User: The target is a DUF1643 domain-containing protein from Prochlorococcus.

Target sequence: MKISKFLLKNLNLSLEDSREAFSVCGSYRWWLTRKIGCEQRKLLFIGLNPSNANSVRDDPTLKRLIGFCRSWKYGSLIVVNLFARIGKSPSILKFCADPVGFENNSELKYRASLWANNSDWDLWLGWGANGVFKQRNLKVLELLAEYSHIRFDNFPNSLGPLAIGVTKGGHPMHPLYSSKRKLLKAFEI

Starting minibinder: SERLTEEDKELLERALRATEAEMEVYRKLTEKYDGAEFVELYETYQRLNGIAKAIVKVLKRFG

The predicted pose of the binder on its target:
């Protein structure tokens, strides 16, 4: 069977580097990446759930994360979430039958493994107090604990997982509730 | 604008079915392994998923 030049061209264009990965149905975002600069350092951020904003300008969390990456000299940003279900507010999670999504645990495991085995990666937790929904924060912290042990074995001077602050309830603070001057510090899991 | 020939559309639909079948094999394998084996299997799964999505995009745009 002969492949046409038209078909081959359009398949190649469709295979170009993607900045986001969605479920087939479009309701879930598994990950988002952004190239920030030429630095080798990568920042892996775990938030609550993805926004449905159409641009960086319309996504205040993403805008804030990019600003921090520039200030802290990270060349790349990777965003994953406790829940992969796209929505404007945490209330969508209560009305969704499956707010986590079928691929999200595998994606979190994959990104945690890359962080644990690469000194150029830092891990930033920032899901806030709403992460307690369905004990999701605890389930993800349990997953991360295995990779944190691997990280310390590989890099004994690592701080492990980081946060920009801690809420009164002991949760990793969301980046929108922090001053632009704050630094990441170790978050004990 | 341009549209797929019937032959190209049939090729893509067969490729999509084959890719999805292979993805299911790798999805099941990722459930059985940890460590370096999991990473390799999941990266293969991700490449297959990218191919499947590229096929769907072309079918939607030109099909």

All structures and outcomes here are predictions, not measurements, and real binding may differ.

What happens with binder edits E to L at position 2, in a loop, and Y to H at position 45, in helix 2?

Advisor: Neither old residue has reliable contacts, because the starting binder cannot be placed with confidence. Computed binding goes down. Placement stays uncertain, leaving the drop unexplained, and the start remains the baseline.

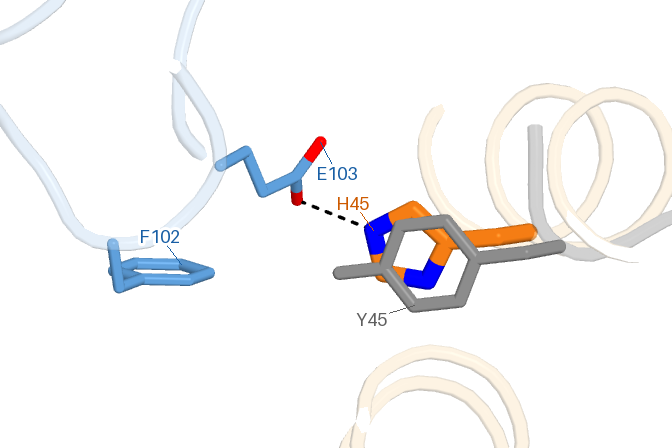
Y to H at position 45, with the old side chain gray, the new one orange, and target F102 and E103 blue. The close-ups each come from a single predicted structure, whose polar contacts are dashed; the text counts only contacts that most of the models share.

User: What about F to E at position 38, K to H at 57 and F to L at 62, all in helix 2?

Advisor: Their starting contacts are also unknown. The edits are predicted to be neutral and are not kept. None of the new side chains touches the target consistently.

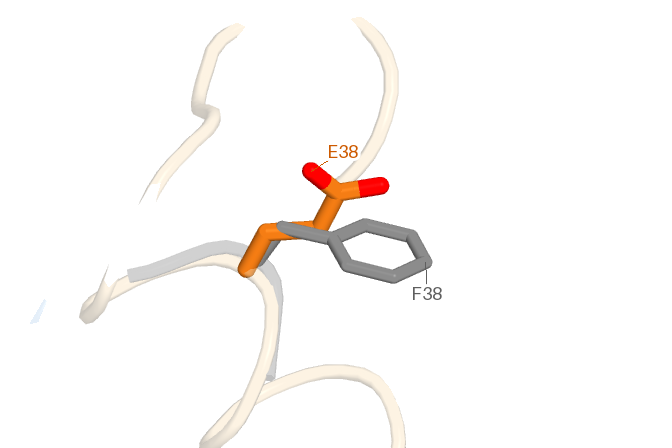
F to E at position 38, with the old binder overlaid on the new pose and no target residue nearby.

User: And E to T at position 7, in helix 1, with V to K at 39, in helix 2?

Advisor: Again there are no dependable starting contacts. This design scores below the baseline, with no trustworthy pose to show why.

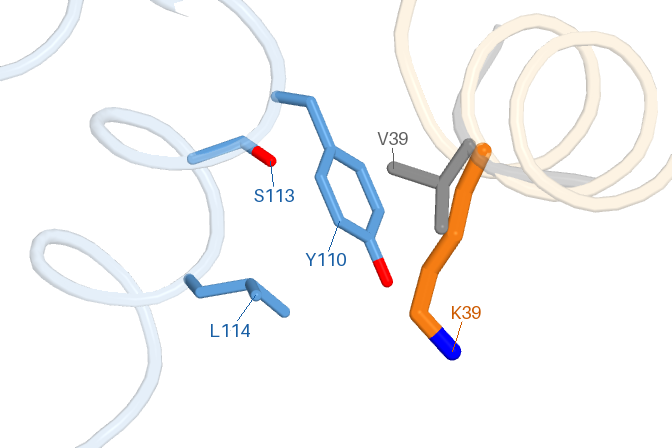
V to K at position 39, with target Y110, S113 and L114.

User: How about D to E at position 8 and K to R at 53?

Advisor: These sit in helices 1 and 2, with no established partners. Computed binding goes up sharply, making this the baseline. Binder E8 hydrogen-bonds to target S4 and rests on L7, while binder R53 lies against target F22 and hydrogen-bonds to the V24 backbone. Both edits preserve charge and add reach, which may help seat the helices, but neither can be credited alone.

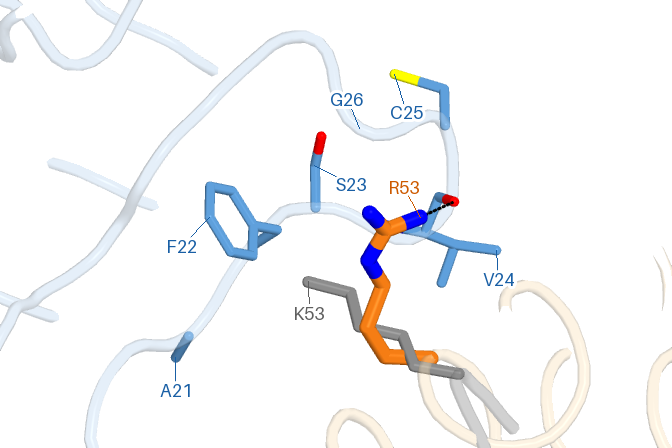
K to R at position 53, with target A21 through G26.

User: From there, what about E to Q at position 8, R to M at 53 and F to L at 62?

Advisor: Binder E8 and R53 make the contacts just described, and F62 leans on target F6 and N10. Computed binding holds about level, so the baseline stays. Q8 grazes target S4, M53 meets target A21 and F22, and L62 keeps the same partners. The two lost hydrogen bonds seem dispensable, although a new one from binder R61 to target N10 may compensate.

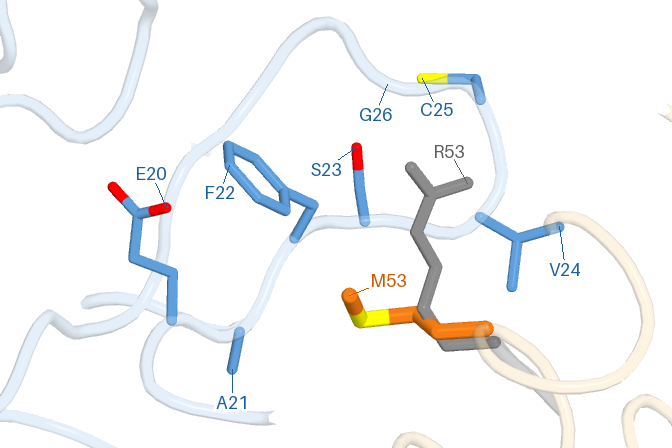
R to M at position 53, with target E20 through G26.

User: What do F to L at position 38 and E to N at 43 do?

Advisor: In helix 2, F38 nestles against target S106, K109 and Y110, and E43 touches and hydrogen-bonds to that same Y110. The design is a much poorer predicted binder. It has no reliable placement, suggesting that shrinking both side chains undermines an anchor.

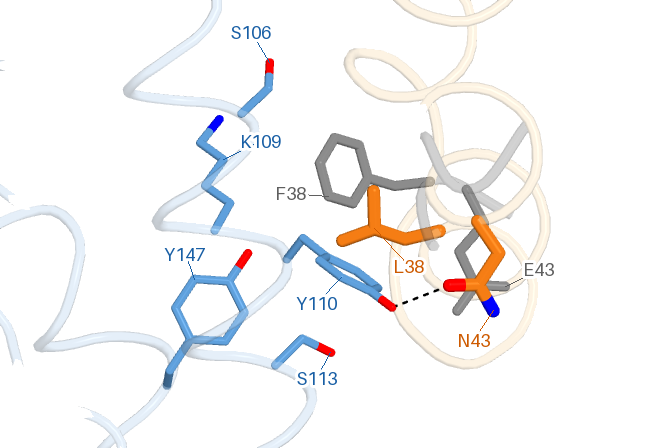
F to L at position 38 and E to N at 43, with target S106, K109 and Y110.

User: And Q to R at position 46 with R to Q at 53?

Advisor: Q46, in helix 2, hydrogen-bonds to target E107, while R53 engages target F22 and V24. The pair is predicted to diminish binding. R46 forms a salt bridge with target E107 and touches Y110, but approaches the target's positive R111. Q53 touches target F22 and bonds to its backbone. Charge repulsion or lost contact with target V24 may outweigh the salt bridge.

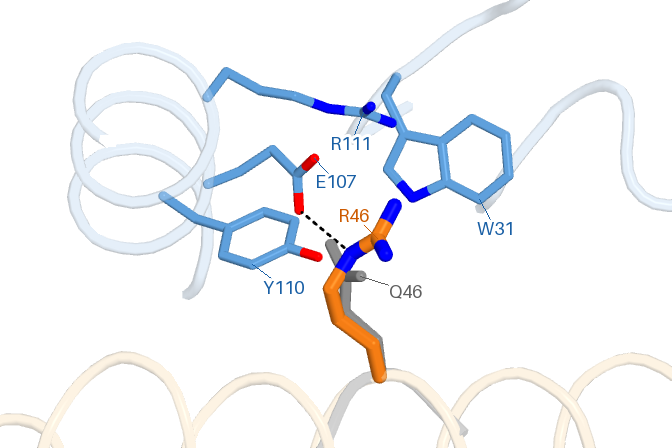
Q to R at position 46, with target W31, E107, Y110 and R111.

User: What about E to Y at position 2 and A to V at 52?

Advisor: Loop residue E2 rests on target F6, and A52 in helix 2 skims target V24. Computed binding goes down steeply. Y2 keeps that F6 contact and hydrogen-bonds to target S4, but binder E8 loses its bond there. V52 finds no lasting partner, and binder M23 and N49 lose their contacts with target V24 and F22. The branched valine may fit poorly, though its effect is not isolated.

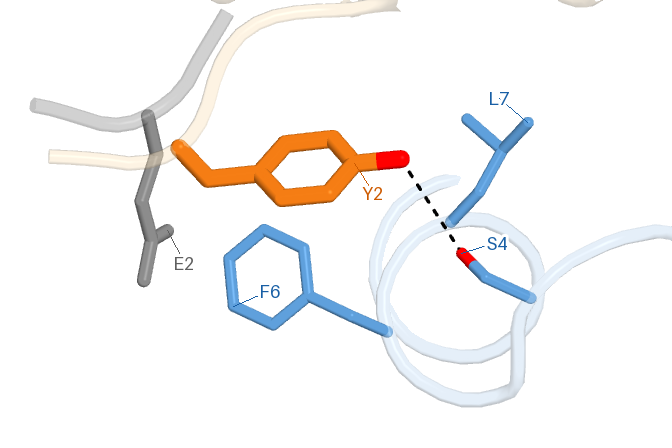
E to Y at position 2, with target S4, F6 and L7.

User: How do L to I at position 11 and F to V at 38 fare?

Advisor: Binder L11, in helix 1, touches target M1 and I3, while F38 covers target S106, K109 and Y110. This design scores far below the baseline and cannot be reliably placed. Both edits stay hydrophobic, so shape probably matters: valine may be too small to replace the ring.

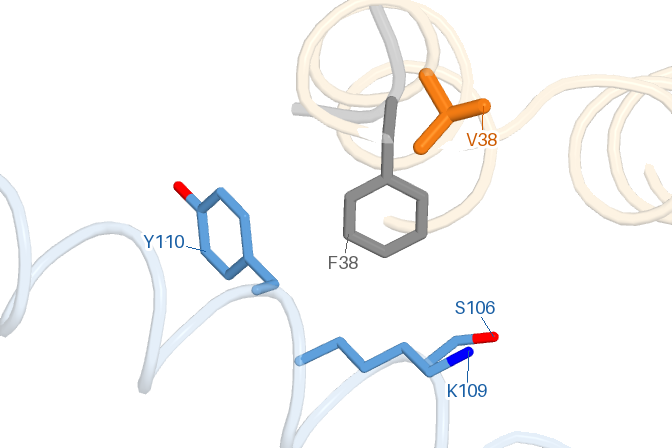
F to V at position 38, with target S106, K109 and Y110.

User: What about E to Y at position 7, R to K at 27 and A to G at 54?

Advisor: In helix 1, E7 touches target M1 and R27 touches target E103. In helix 2, A54 sits against target S14 and L15. The edits are predicted to be strongly deleterious. The binder shifts pose, with Y7 brushing target E16 and neither K27 nor G54 holding a contact. Glycine removes a methyl group and can loosen a helix, which may contribute.

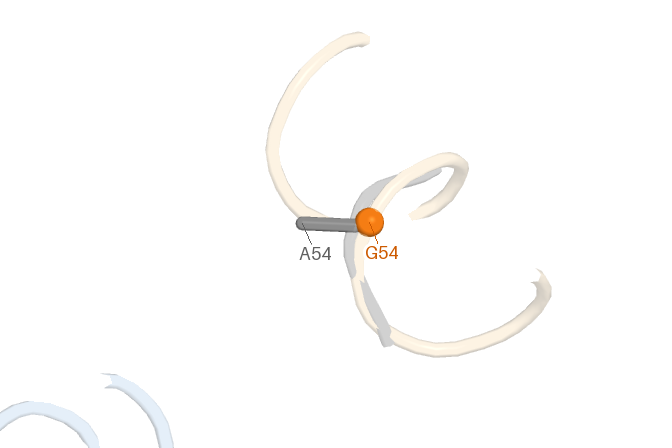
A to G at position 54, with the old binder overlaid on the new pose and no target residue nearby.

User: And E to R at position 2, E to Y at 8 and F to R at 38?

Advisor: Binder E2 and E8 engage target S4, F6 and L7, while F38 covers the patch around target K109. These edits are predicted to diminish binding greatly. R2 and Y8 make no persistent contacts, and R38 puts positive charge beside target K109, which loses its salt bridge to binder D34. Repulsion and lost packing plausibly outweigh a new bridge from binder R27 to target E103.

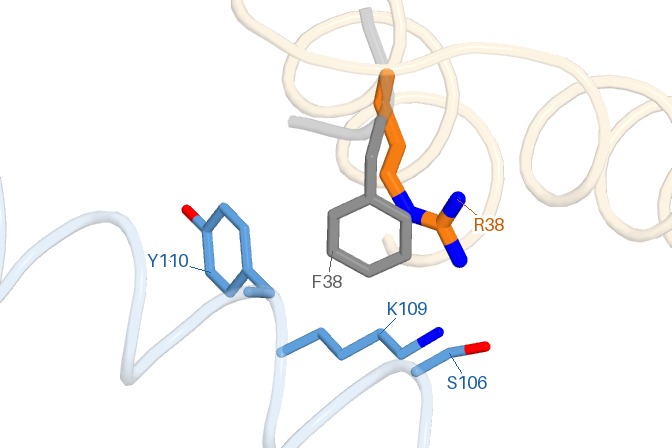
F to R at position 38, with target S106, K109 and Y110.

User: What do E to D at position 20 and A to E at 54 do?

Advisor: E20, in helix 1, just reaches target V24, and A54 meets target S14 and L15. The design scores about level with the baseline, which stays. D20 loses its faint contact, and E54 lies against target N12, so position 54 apparently tolerates a longer, charged side chain.

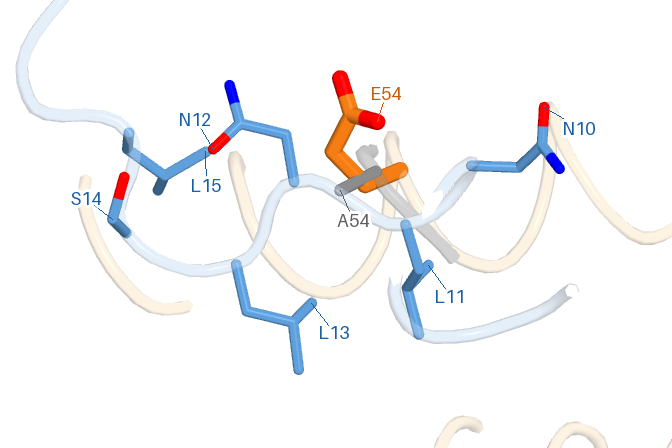
A to E at position 54, with target N10 through L15.

User: How about E to L at position 7 and D to E at 34?

Advisor: E7 touches target M1, and D34, in the loop between the helices, pairs with target K109. Computed binding is essentially unchanged, and neither edit is kept. Binder L7 has no regular partner, and E34 only grazes that lysine, suggesting the salt bridge is not essential.

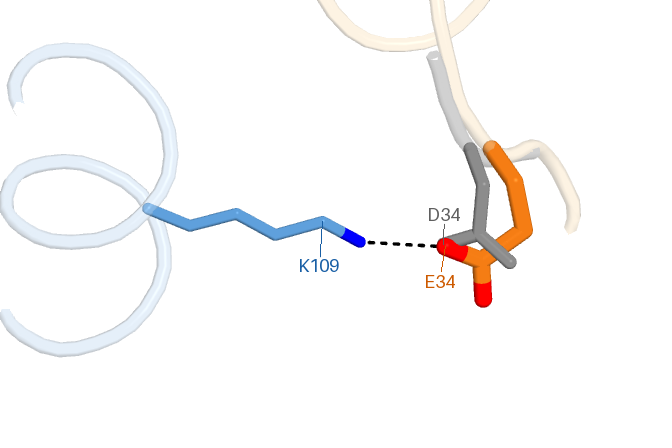
D to E at position 34, with target K109.

User: What about L to K at position 29, T to V at 30 and L to A at 41?

Advisor: L29 and T30 in helix 1 and L41 in helix 2 have no consistent target contacts. The edits are predicted to boost binding, and this becomes the baseline. Only V30 reaches the target, brushing S106. Binder R53 moves its packing from target F22 to V24, and binder Q46 loses its hydrogen bond. These contacts do not readily explain the gain; the helices may settle together differently.

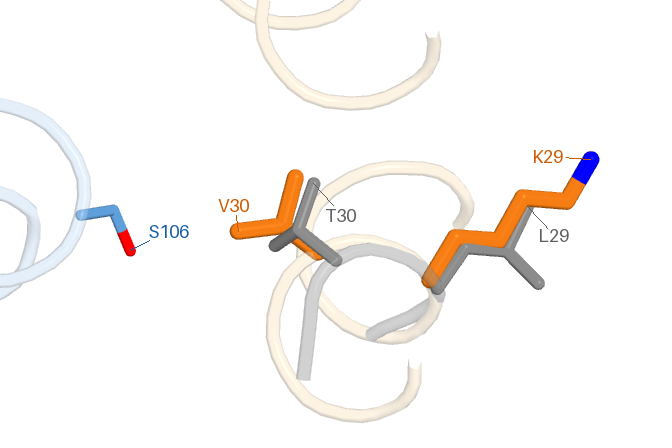
T to V at position 30 and L to K at 29, with target S106.

User: And E to W at position 43 with Y to W at 45?

Advisor: E43 touches and hydrogen-bonds to target Y110, while Y45 lies on target E103. This is a poorer predicted binder. W45 spreads across target W30, F102 and E103, but W43 hardly reaches Y110. The broader packing may not repay the lost grip on that tyrosine.

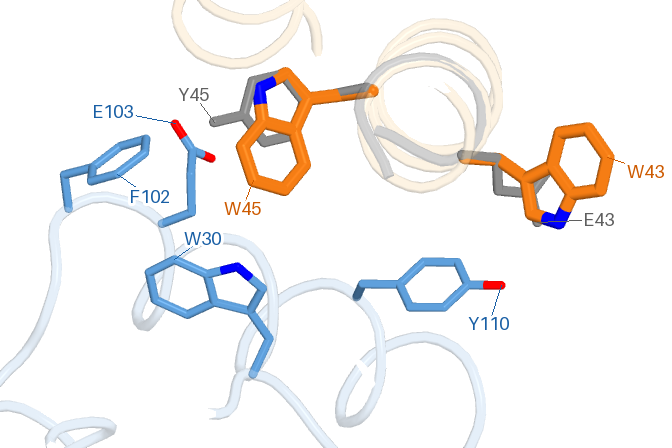
Y to W at position 45 and E to W at 43, with target W30, F102, E103 and Y110.

User: What about F to L at position 38, I to Y at 51 and K to R at 57?

Advisor: Along helix 2, F38 covers target S106, K109 and Y110, while I51 and K57 lightly touch target L15 and S14, respectively. Computed binding goes down sharply, and the placement becomes uncertain. Losing the ring is the likeliest cause, since every design that replaces it in a well-placed baseline drops heavily, though always alongside other edits.

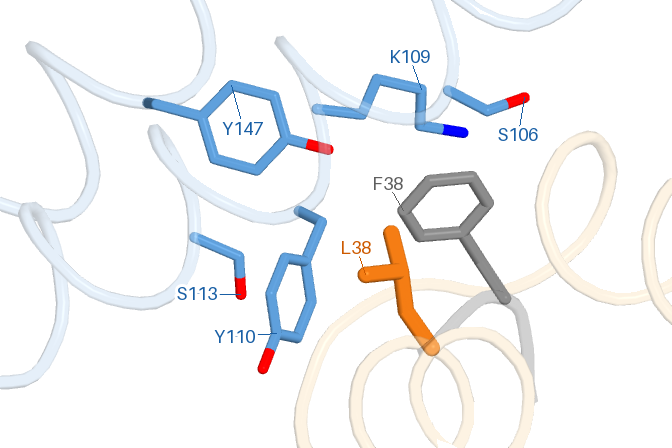
F to L at position 38, with target S106, K109 and Y110.

User: Which design is best overall?

Advisor: The best carries D to E at position 8, L to K at 29, T to V at 30, L to A at 41 and K to R at 53. It is a far better predicted binder than the start, with a confidently modelled interface.

Its sequence: SERLTEEEKELLERALRATEAEMEVYRKKVEKYDGAEFVEAYETYQRLNGIARAIVKVLKRFG

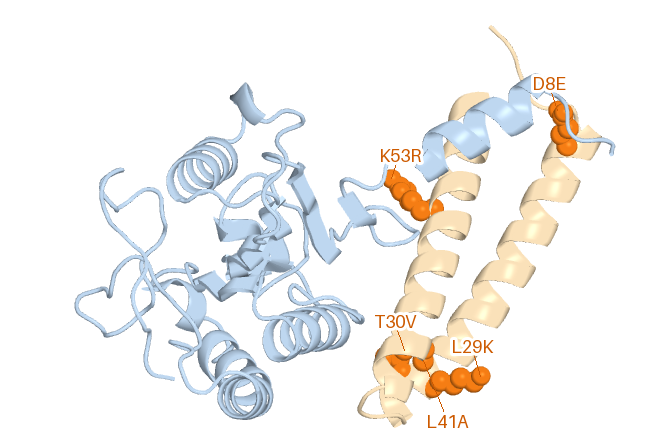
The final complex, with the target pale blue, the binder pale orange and the edited side chains as orange spheres.

User: What does this target want from a binder?

Advisor: The predictions favor aromatic F38 and Y42, hydrophobic V39 and hydrogen-bonding E43 around target Y110, with binder Y45 on target E103. Near target F22 and V24, they favor nonpolar M23, a small residue at 52, and N49 and R53 bonding to the backbone, although methionine at 53 appears tolerated. Binder E8, L11, L12, A54, V58 and F62 hold the target's N-terminal stretch, mostly through packing, with glutamate or perhaps glutamine suiting position 8.

Because the edits come in groups, the cautions are inferences: avoid replacing F38 or E43, adding bulk at 52, putting glycine at 54, or bringing positive charge beside target K109 or R111.